Tuning a nanobody against a DUF2283 protein

A glutamate sat on a strand of the target, a DUF2283 domain-containing protein from the Parcubacteria group, with the CDR3 loop of a 124-residue nanobody lying against it. All structures and binding outcomes described here were computed, not measured.

Target sequence: MKIQYDKQADALYIYIGKGKIKKTIKAGKNTLIDMGEKDRVLGVEFYKISRSVPKEQLQSISVELPVYA

Starting nanobody: DVQLVESGGGLVHPGGSLRLSCAASGRTDDLAAMGWFRQAPGKDREFVAAIILDSGNTYYADSVQGRFTISRDNDKNSVYLQMNSLKPEDTAVYYCAATLHYIKLRDEQYYQYWGRGTQVTVSS

In silico complex, binder last:
Amino acid sequence: MKIQYDKQADALYIYIGKGKIKKTIKAGKNTLIDMGEKDRVLGVEFYKISRSVPKEQLQSISVELPVYA
Amino acid sequence: DVQLVESGGGLVHPGGSLRLSCAASGRTDDLAAMGWFRQAPGKDREFVAAIILDSGNTYYADSVQGRFTISRDNDKNSVYLQMNSLKPEDTAVYYCAATLHYIKLRDEQYYQYWGRGTQVTVSS
Repeated sequence: MKIQYDKQADALYIYIGKGKIKKTIKAGKNTLIDMGEKDRVLGVEFYKISRSVPKEQLQSISVELPVYA
Repeated sequence: DVQLVESGGGLVHPGGSLRLSCAASGRTDDLAAMGWFRQAPGKDREFVAAIILDSGNTYYADSVQGRFTISRDNDKNSVYLQMNSLKPEDTAVYYCAATLHYIKLRDEQYYQYWGRGTQVTVSS
């Protein structure tokens, strides 16, 4: 899973799946969902994200993964 | 739905200038950016320029940087591409495109709406 922040665009993109984008859905005011075949989520964009998150928090990402086995 | 109509293409001598226009109509409220792509015969379509409509931030392909200028008129839901110092290699069909995305503006996969294209020919 890749996460990309573009400071010039003030947007964050999360790559979730691989494939060709078949449609893009606007969800709420600041979120786009890119979907492929069979409505699989391929990526999510959060735009104008600095309005919701302080810029110093955009310099790092913490990931908590479940450890089950 | 969004419709895009390009105009302003034509034939011009090397070193000349052209101005392309693209008018957007329909459900344009959610558009984040508009841009231009071009396709020469036998080649892949390539990014030319893009502009974020609310901020005015611009992006250019390296091959056109300094020669082409993208601009917008939000009251007319239109974008323009001023093309100066034209070269034979600029010959292509130029497509207007529009997207809901603020990021990945150089990648045609992230544009949802496309015009029919307008021919630009740079020749002696």

Numbering runs sequentially along each chain, not by an antibody scheme, making that glutamate E45. Each variant carried substitutions in the template, meaning the best nanobody so far, initially the starting design.

The first variant was T58→E + Q109→A. T58 in CDR2 had grazed target Q8, while Q109 in CDR3 had rested on target I21 and hydrogen-bonded to its backbone. The prediction was that binding stayed about the same. E58 found no stable partner and A109 only brushed I21, suggesting that the hydrogen bond was dispensable. The template was kept.

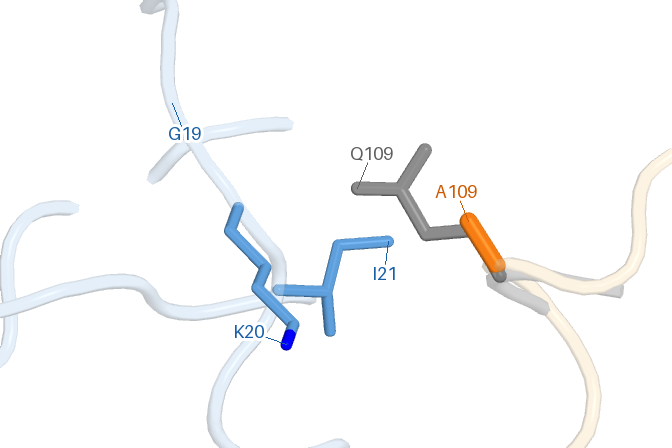
Q109→A beside target K20 and I21, with the old side chain gray, the new one orange and target residues blue. The close-ups each come from a single predicted structure, whose polar contacts are dashed; a bond that most other predictions lack is treated as absent in the text.

Next came Y102→N + I103→L + Q112→T. Y102 had lain against target Y47 and K48, I103 against D6, A11, Y13 and E45, and Q112 had bonded to T24. Following these substitutions, predicted binding was essentially unaltered, and none was retained. N102 added a hydrogen bond to E45 and L103 filled much the same space, while T112 lost T24. Gains and losses may have cancelled.

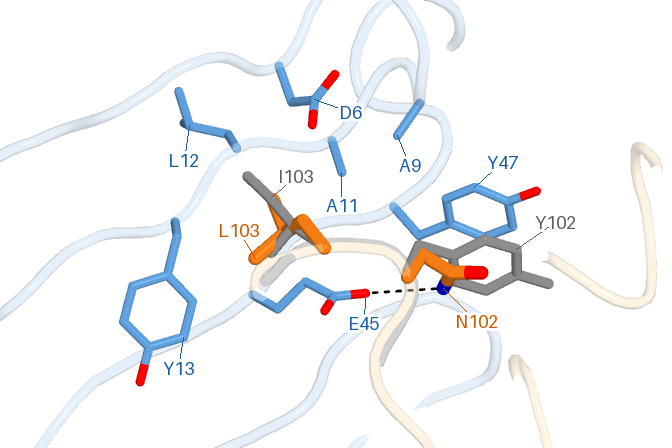
Y102→N + I103→L near target D6, Y13, E45 and Y47.

Y59→R + Y102→E replaced tyrosines that had touched target Q8 and target Y47 and K48, respectively. The change hurt modelled binding. No reliable pose emerged, though repulsion between the new glutamate and target E45 was one plausible cause.

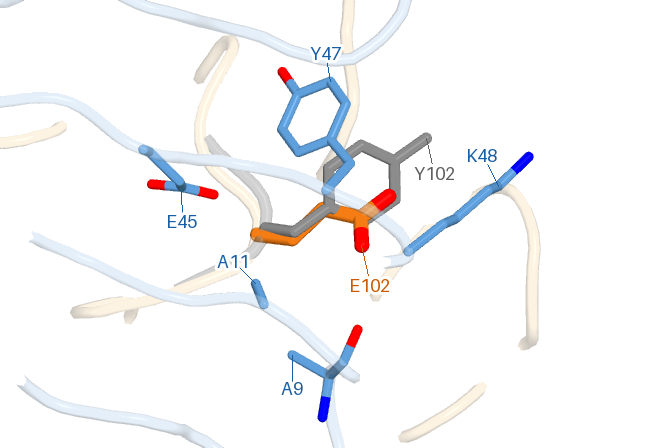
Y102→E near target E45, Y47 and K48.

In H101→R + Q109→N + Y110→F, the histidine had leaned on target L32 and hydrogen-bonded to D34 and E45. Q109 and Y110 had both met target I21, with Y110 also touching Y13. In this binder, the combination sharply reduced predicted binding and left the pose unresolved. Arginine may have been too long for the histidine's place, despite a charge suited to acidic neighbours.

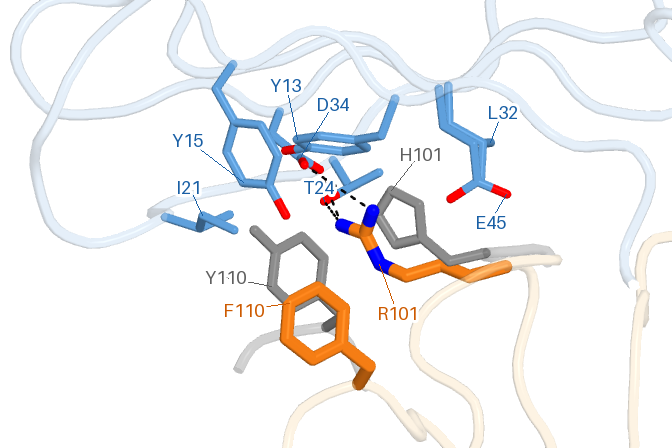
H101→R + Y110→F among target Y13, I21, D34 and E45.

D30→I + D54→W replaced aspartates in CDR1 and CDR2 that had formed salt bridges with target K26 and K48, respectively. The pair was predicted to weaken binding. The new contacts were uncertain, but hydrophobic side chains probably made poorer partners for the lysines.

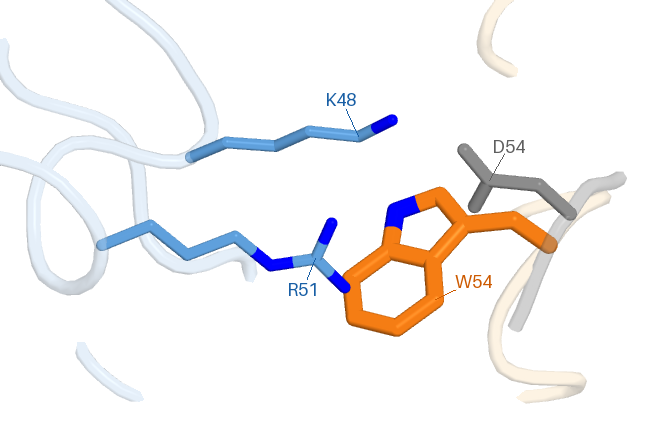
D54→W near target K48 and R51.

Y59→M + H101→A changed the tyrosine on target Q8 and the histidine bridging target D34 and E45. Afterwards, computed binding was greatly reduced. The nanobody could not be placed reliably, perhaps because alanine has no side-chain group to bond with either acid.

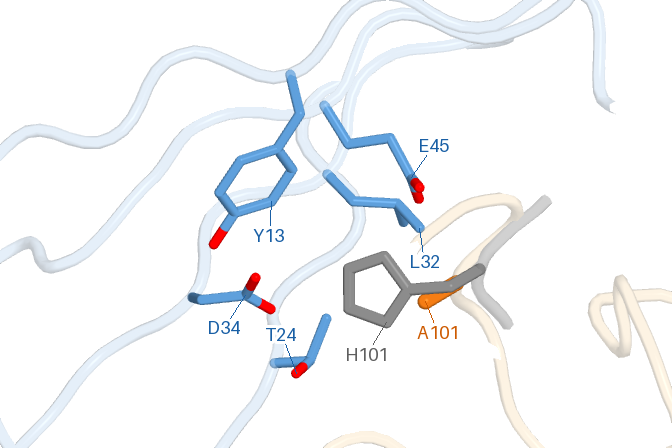
H101→A near target L32, D34 and E45.

L100→E + Q109→L altered residues resting on target L32 and I21, respectively. This change hurt predicted binding and gave no dependable pose. A carboxylate may have been ill suited to a hydrophobic contact near the target's acids. The starting design remained the template.

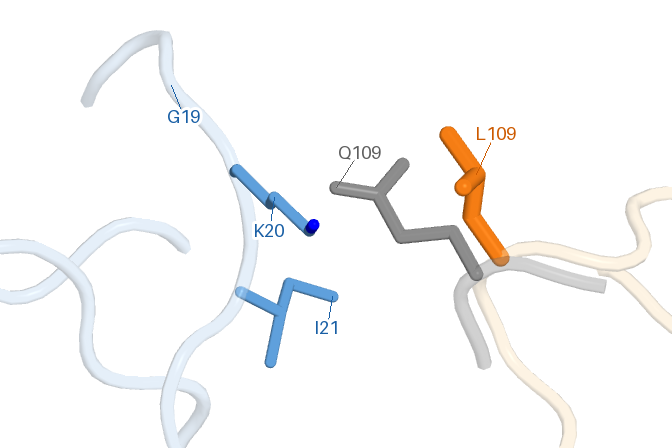
Q109→L beside target G19, K20 and I21.

Y102→H + I103→T revisited the tyrosine on target Y47 and K48 and the isoleucine among target D6, A11, Y13 and E45. Here the substitutions boosted modelled binding, and the variant became the template. H102 kept the Y47 contact and the backbone bond to E45, and gained a further hydrogen bond to E45. T103 retained the isoleucine's neighbours while bonding to D6 and, through the backbone, to E45. Elsewhere, binder D54 bonded to target Y47 and binder K104 settled against target Y13. Compact polar groups probably suited this acidic patch.

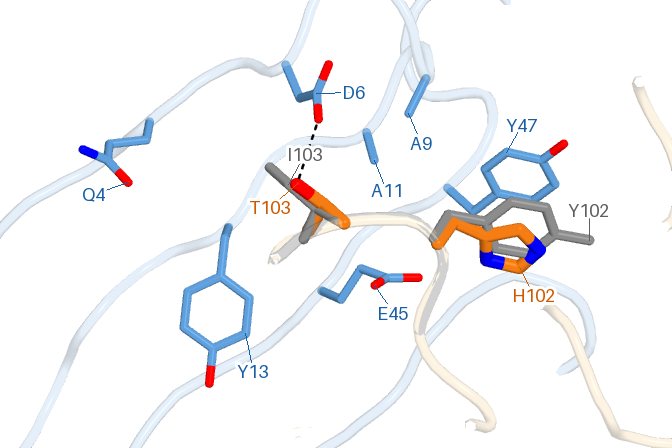
Y102→H + I103→T among target D6, Y13, E45 and Y47.

On the new template, H101→K + H102→Y replaced the histidine bonded to target D34 and E45 and its neighbour on E45 and Y47. The prediction was much weaker binding, with no trustworthy pose. Since tyrosine had served at 102 before, suspicion fell on the lysine, which lacks histidine's rigid bonding geometry.

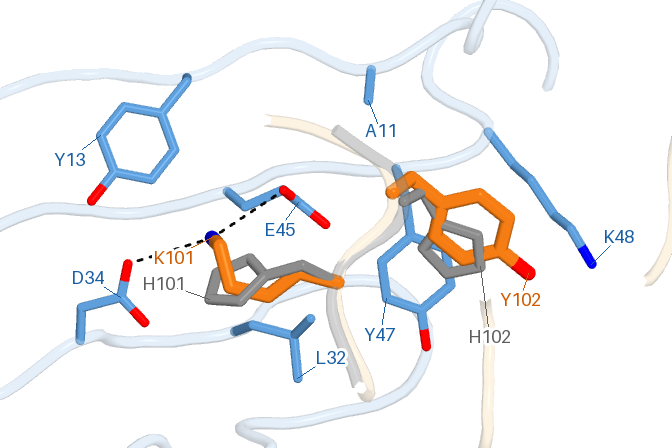
H101→K + H102→Y near target D34, E45 and Y47.

In T103→K + K104→I, the threonine had bonded to target D6, and the lysine to target Q4 and Y15. Following this pair, predicted binding was reduced. K103 reached Q4 but lost the D6 hydrogen bond and the A11 contact, while I104 touched Y13 and Y15 without bonding. A poor fit at 103 or lost polar contacts at 104 could have been responsible.

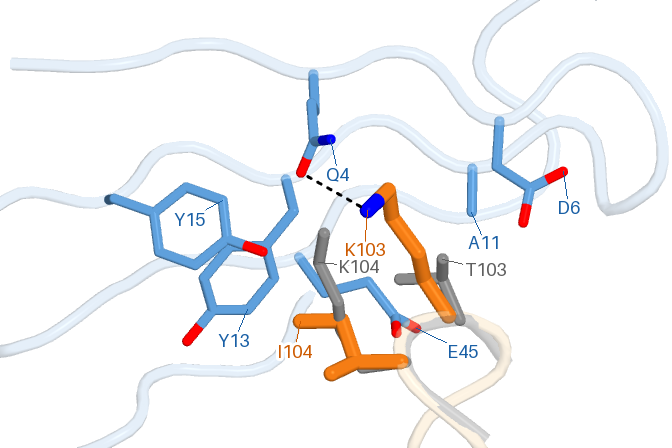
T103→K + K104→I near target Q4, D6, Y13 and Y15.

D54→S + H102→G changed residues that had both lain against target Y47, with D54 bonded to it and H102 to target E45. The change badly hurt computed binding. S54 scarcely reached Y47, G102 kept only its backbone bond to E45, and binder T103 lost its own. Uncovering Y47 and loosening the loop with glycine were both plausible costs.

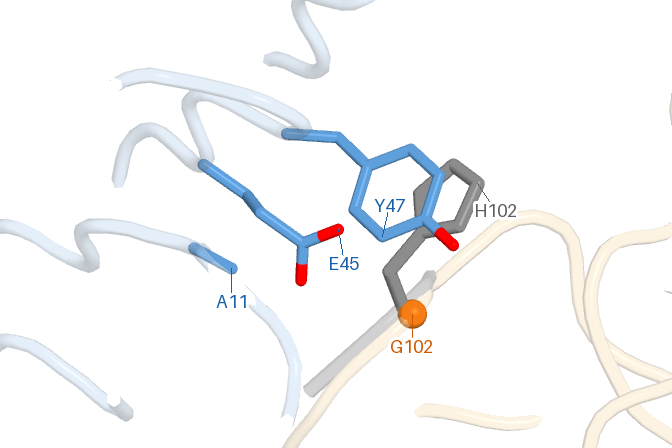
H102→G near target A11, E45 and Y47.

H102→F + T103→F replaced side chains bonded to target E45 and D6, respectively. In this nanobody, the pair reduced predicted binding. Both bonds vanished, and although F103 spread onto target Q4 and Y15, binder H101 lost its bond to E45 and binder K104 its bond to Q4. The bulky ring at 103 may have crowded its neighbours.

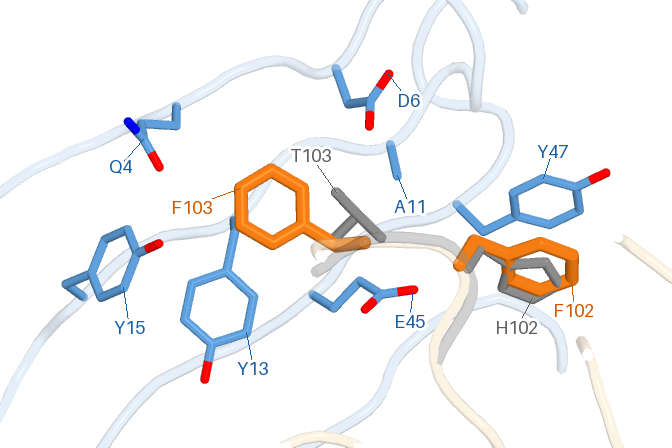
H102→F + T103→F among target Q4, D6, Y15, E45 and Y47.

D30→T + T103→S altered the aspartate paired with target K26 and the threonine bonded to target D6. Binding was predicted to stay about level, so the template stood. T30 lost the salt bridge, and S103 gave up D6 for a hydrogen bond to target E45, while binder H101 lost its own. A small hydroxyl-bearing residue could apparently use either acid.

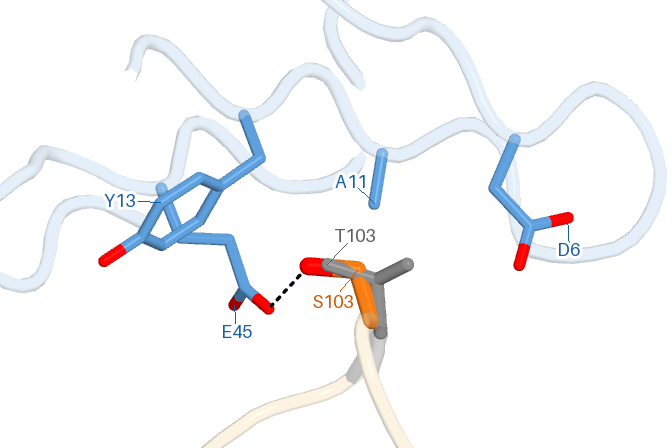
T103→S near target D6, A11, Y13 and E45.

In I52→V + H102→L, the CDR2 isoleucine had touched target A9, and the histidine target E45 and Y47. With both substituted, modelled binding was practically unaltered, and neither was adopted. V52 left A9, L102 kept Y47 and the backbone bond, and binder T103 switched its hydrogen bond from target D6 to E45. Position 102 seemed not to require a polar side chain.

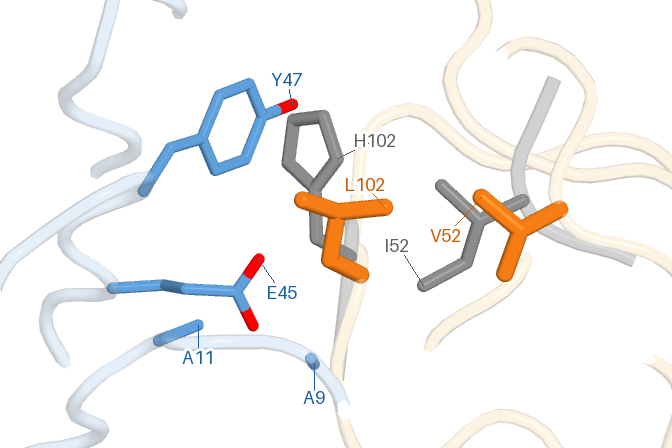
I52→V + H102→L near target A9, E45 and Y47.

L100→P + H102→Y changed the leucine on target T24 and L32 and the histidine on target E45 and Y47. The change was roughly neutral for predicted binding and was not carried forward. P100 held L32, and Y102 covered Y47 and K48. Tolerance of the original tyrosine hinted that T103 had driven the earlier gain, though no variant isolated it.

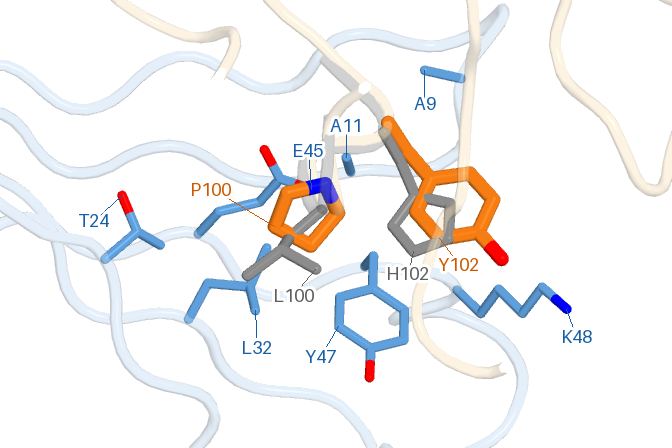
L100→P + H102→Y near target L32, E45, Y47 and K48.

In I52→S + Y110→F + Q112→M, the isoleucine had touched target A9, the tyrosine target Y13 and I21, and the glutamine had bonded to target T24. Together, the substitutions boosted computed binding, and the variant became the template. S52 had no lasting contact, F110 kept the tyrosine's partners, M112 lay on T24 without bonding, and binder H102 now also pressed against target E45. These contacts did not clearly explain the gain.

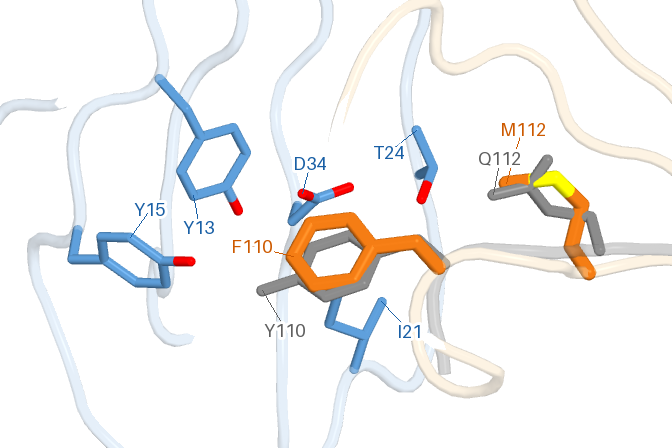
Y110→F + Q112→M near target Y13, I21 and T24.

The best design overall thus carried I52→S + Y102→H + I103→T + Y110→F + Q112→M. It was predicted to bind far better than the start, with moderate confidence in the modelled interface.

Final nanobody: DVQLVESGGGLVHPGGSLRLSCAASGRTDDLAAMGWFRQAPGKDREFVAAISLDSGNTYYADSVQGRFTISRDNDKNSVYLQMNSLKPEDTAVYYCAATLHHTKLRDEQFYMYWGRGTQVTVSS

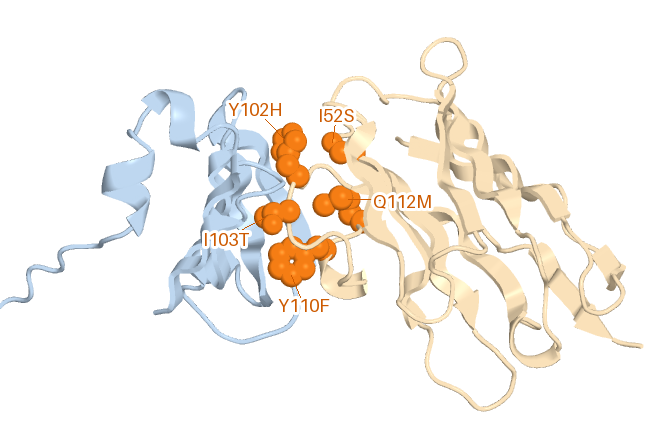
The final complex, with the target pale blue, the binder pale orange and side chains that differ from the start as orange spheres.

The predictions favored an interface carried by CDR3. They pointed to keeping histidine at binder position 101, facing target L32, D34 and E45: every variant replacing it fared far worse, although each carried other substitutions. Position 102 appeared to need a side chain covering target Y47 while its backbone bonded to E45, and histidine, tyrosine, asparagine and leucine all served. At 103, the favored residues were small and polar, threonine or serine. The best design also kept binder K104 bonded to target Q4 and Y15, and placed hydrophobic L100, F110 and M112 against target L32, I21 and T24, respectively.

Outside CDR3, binder D54 on target Y47 and binder Y59 on target Q8 seemed worth keeping, whereas contacts from 30 and 52 looked expendable. With the caution that substitutions always came in groups, the predictions argued against glutamate at 100 or 102, glycine at 102, lysine or phenylalanine at 103, and making both 30 and 54 hydrophobic.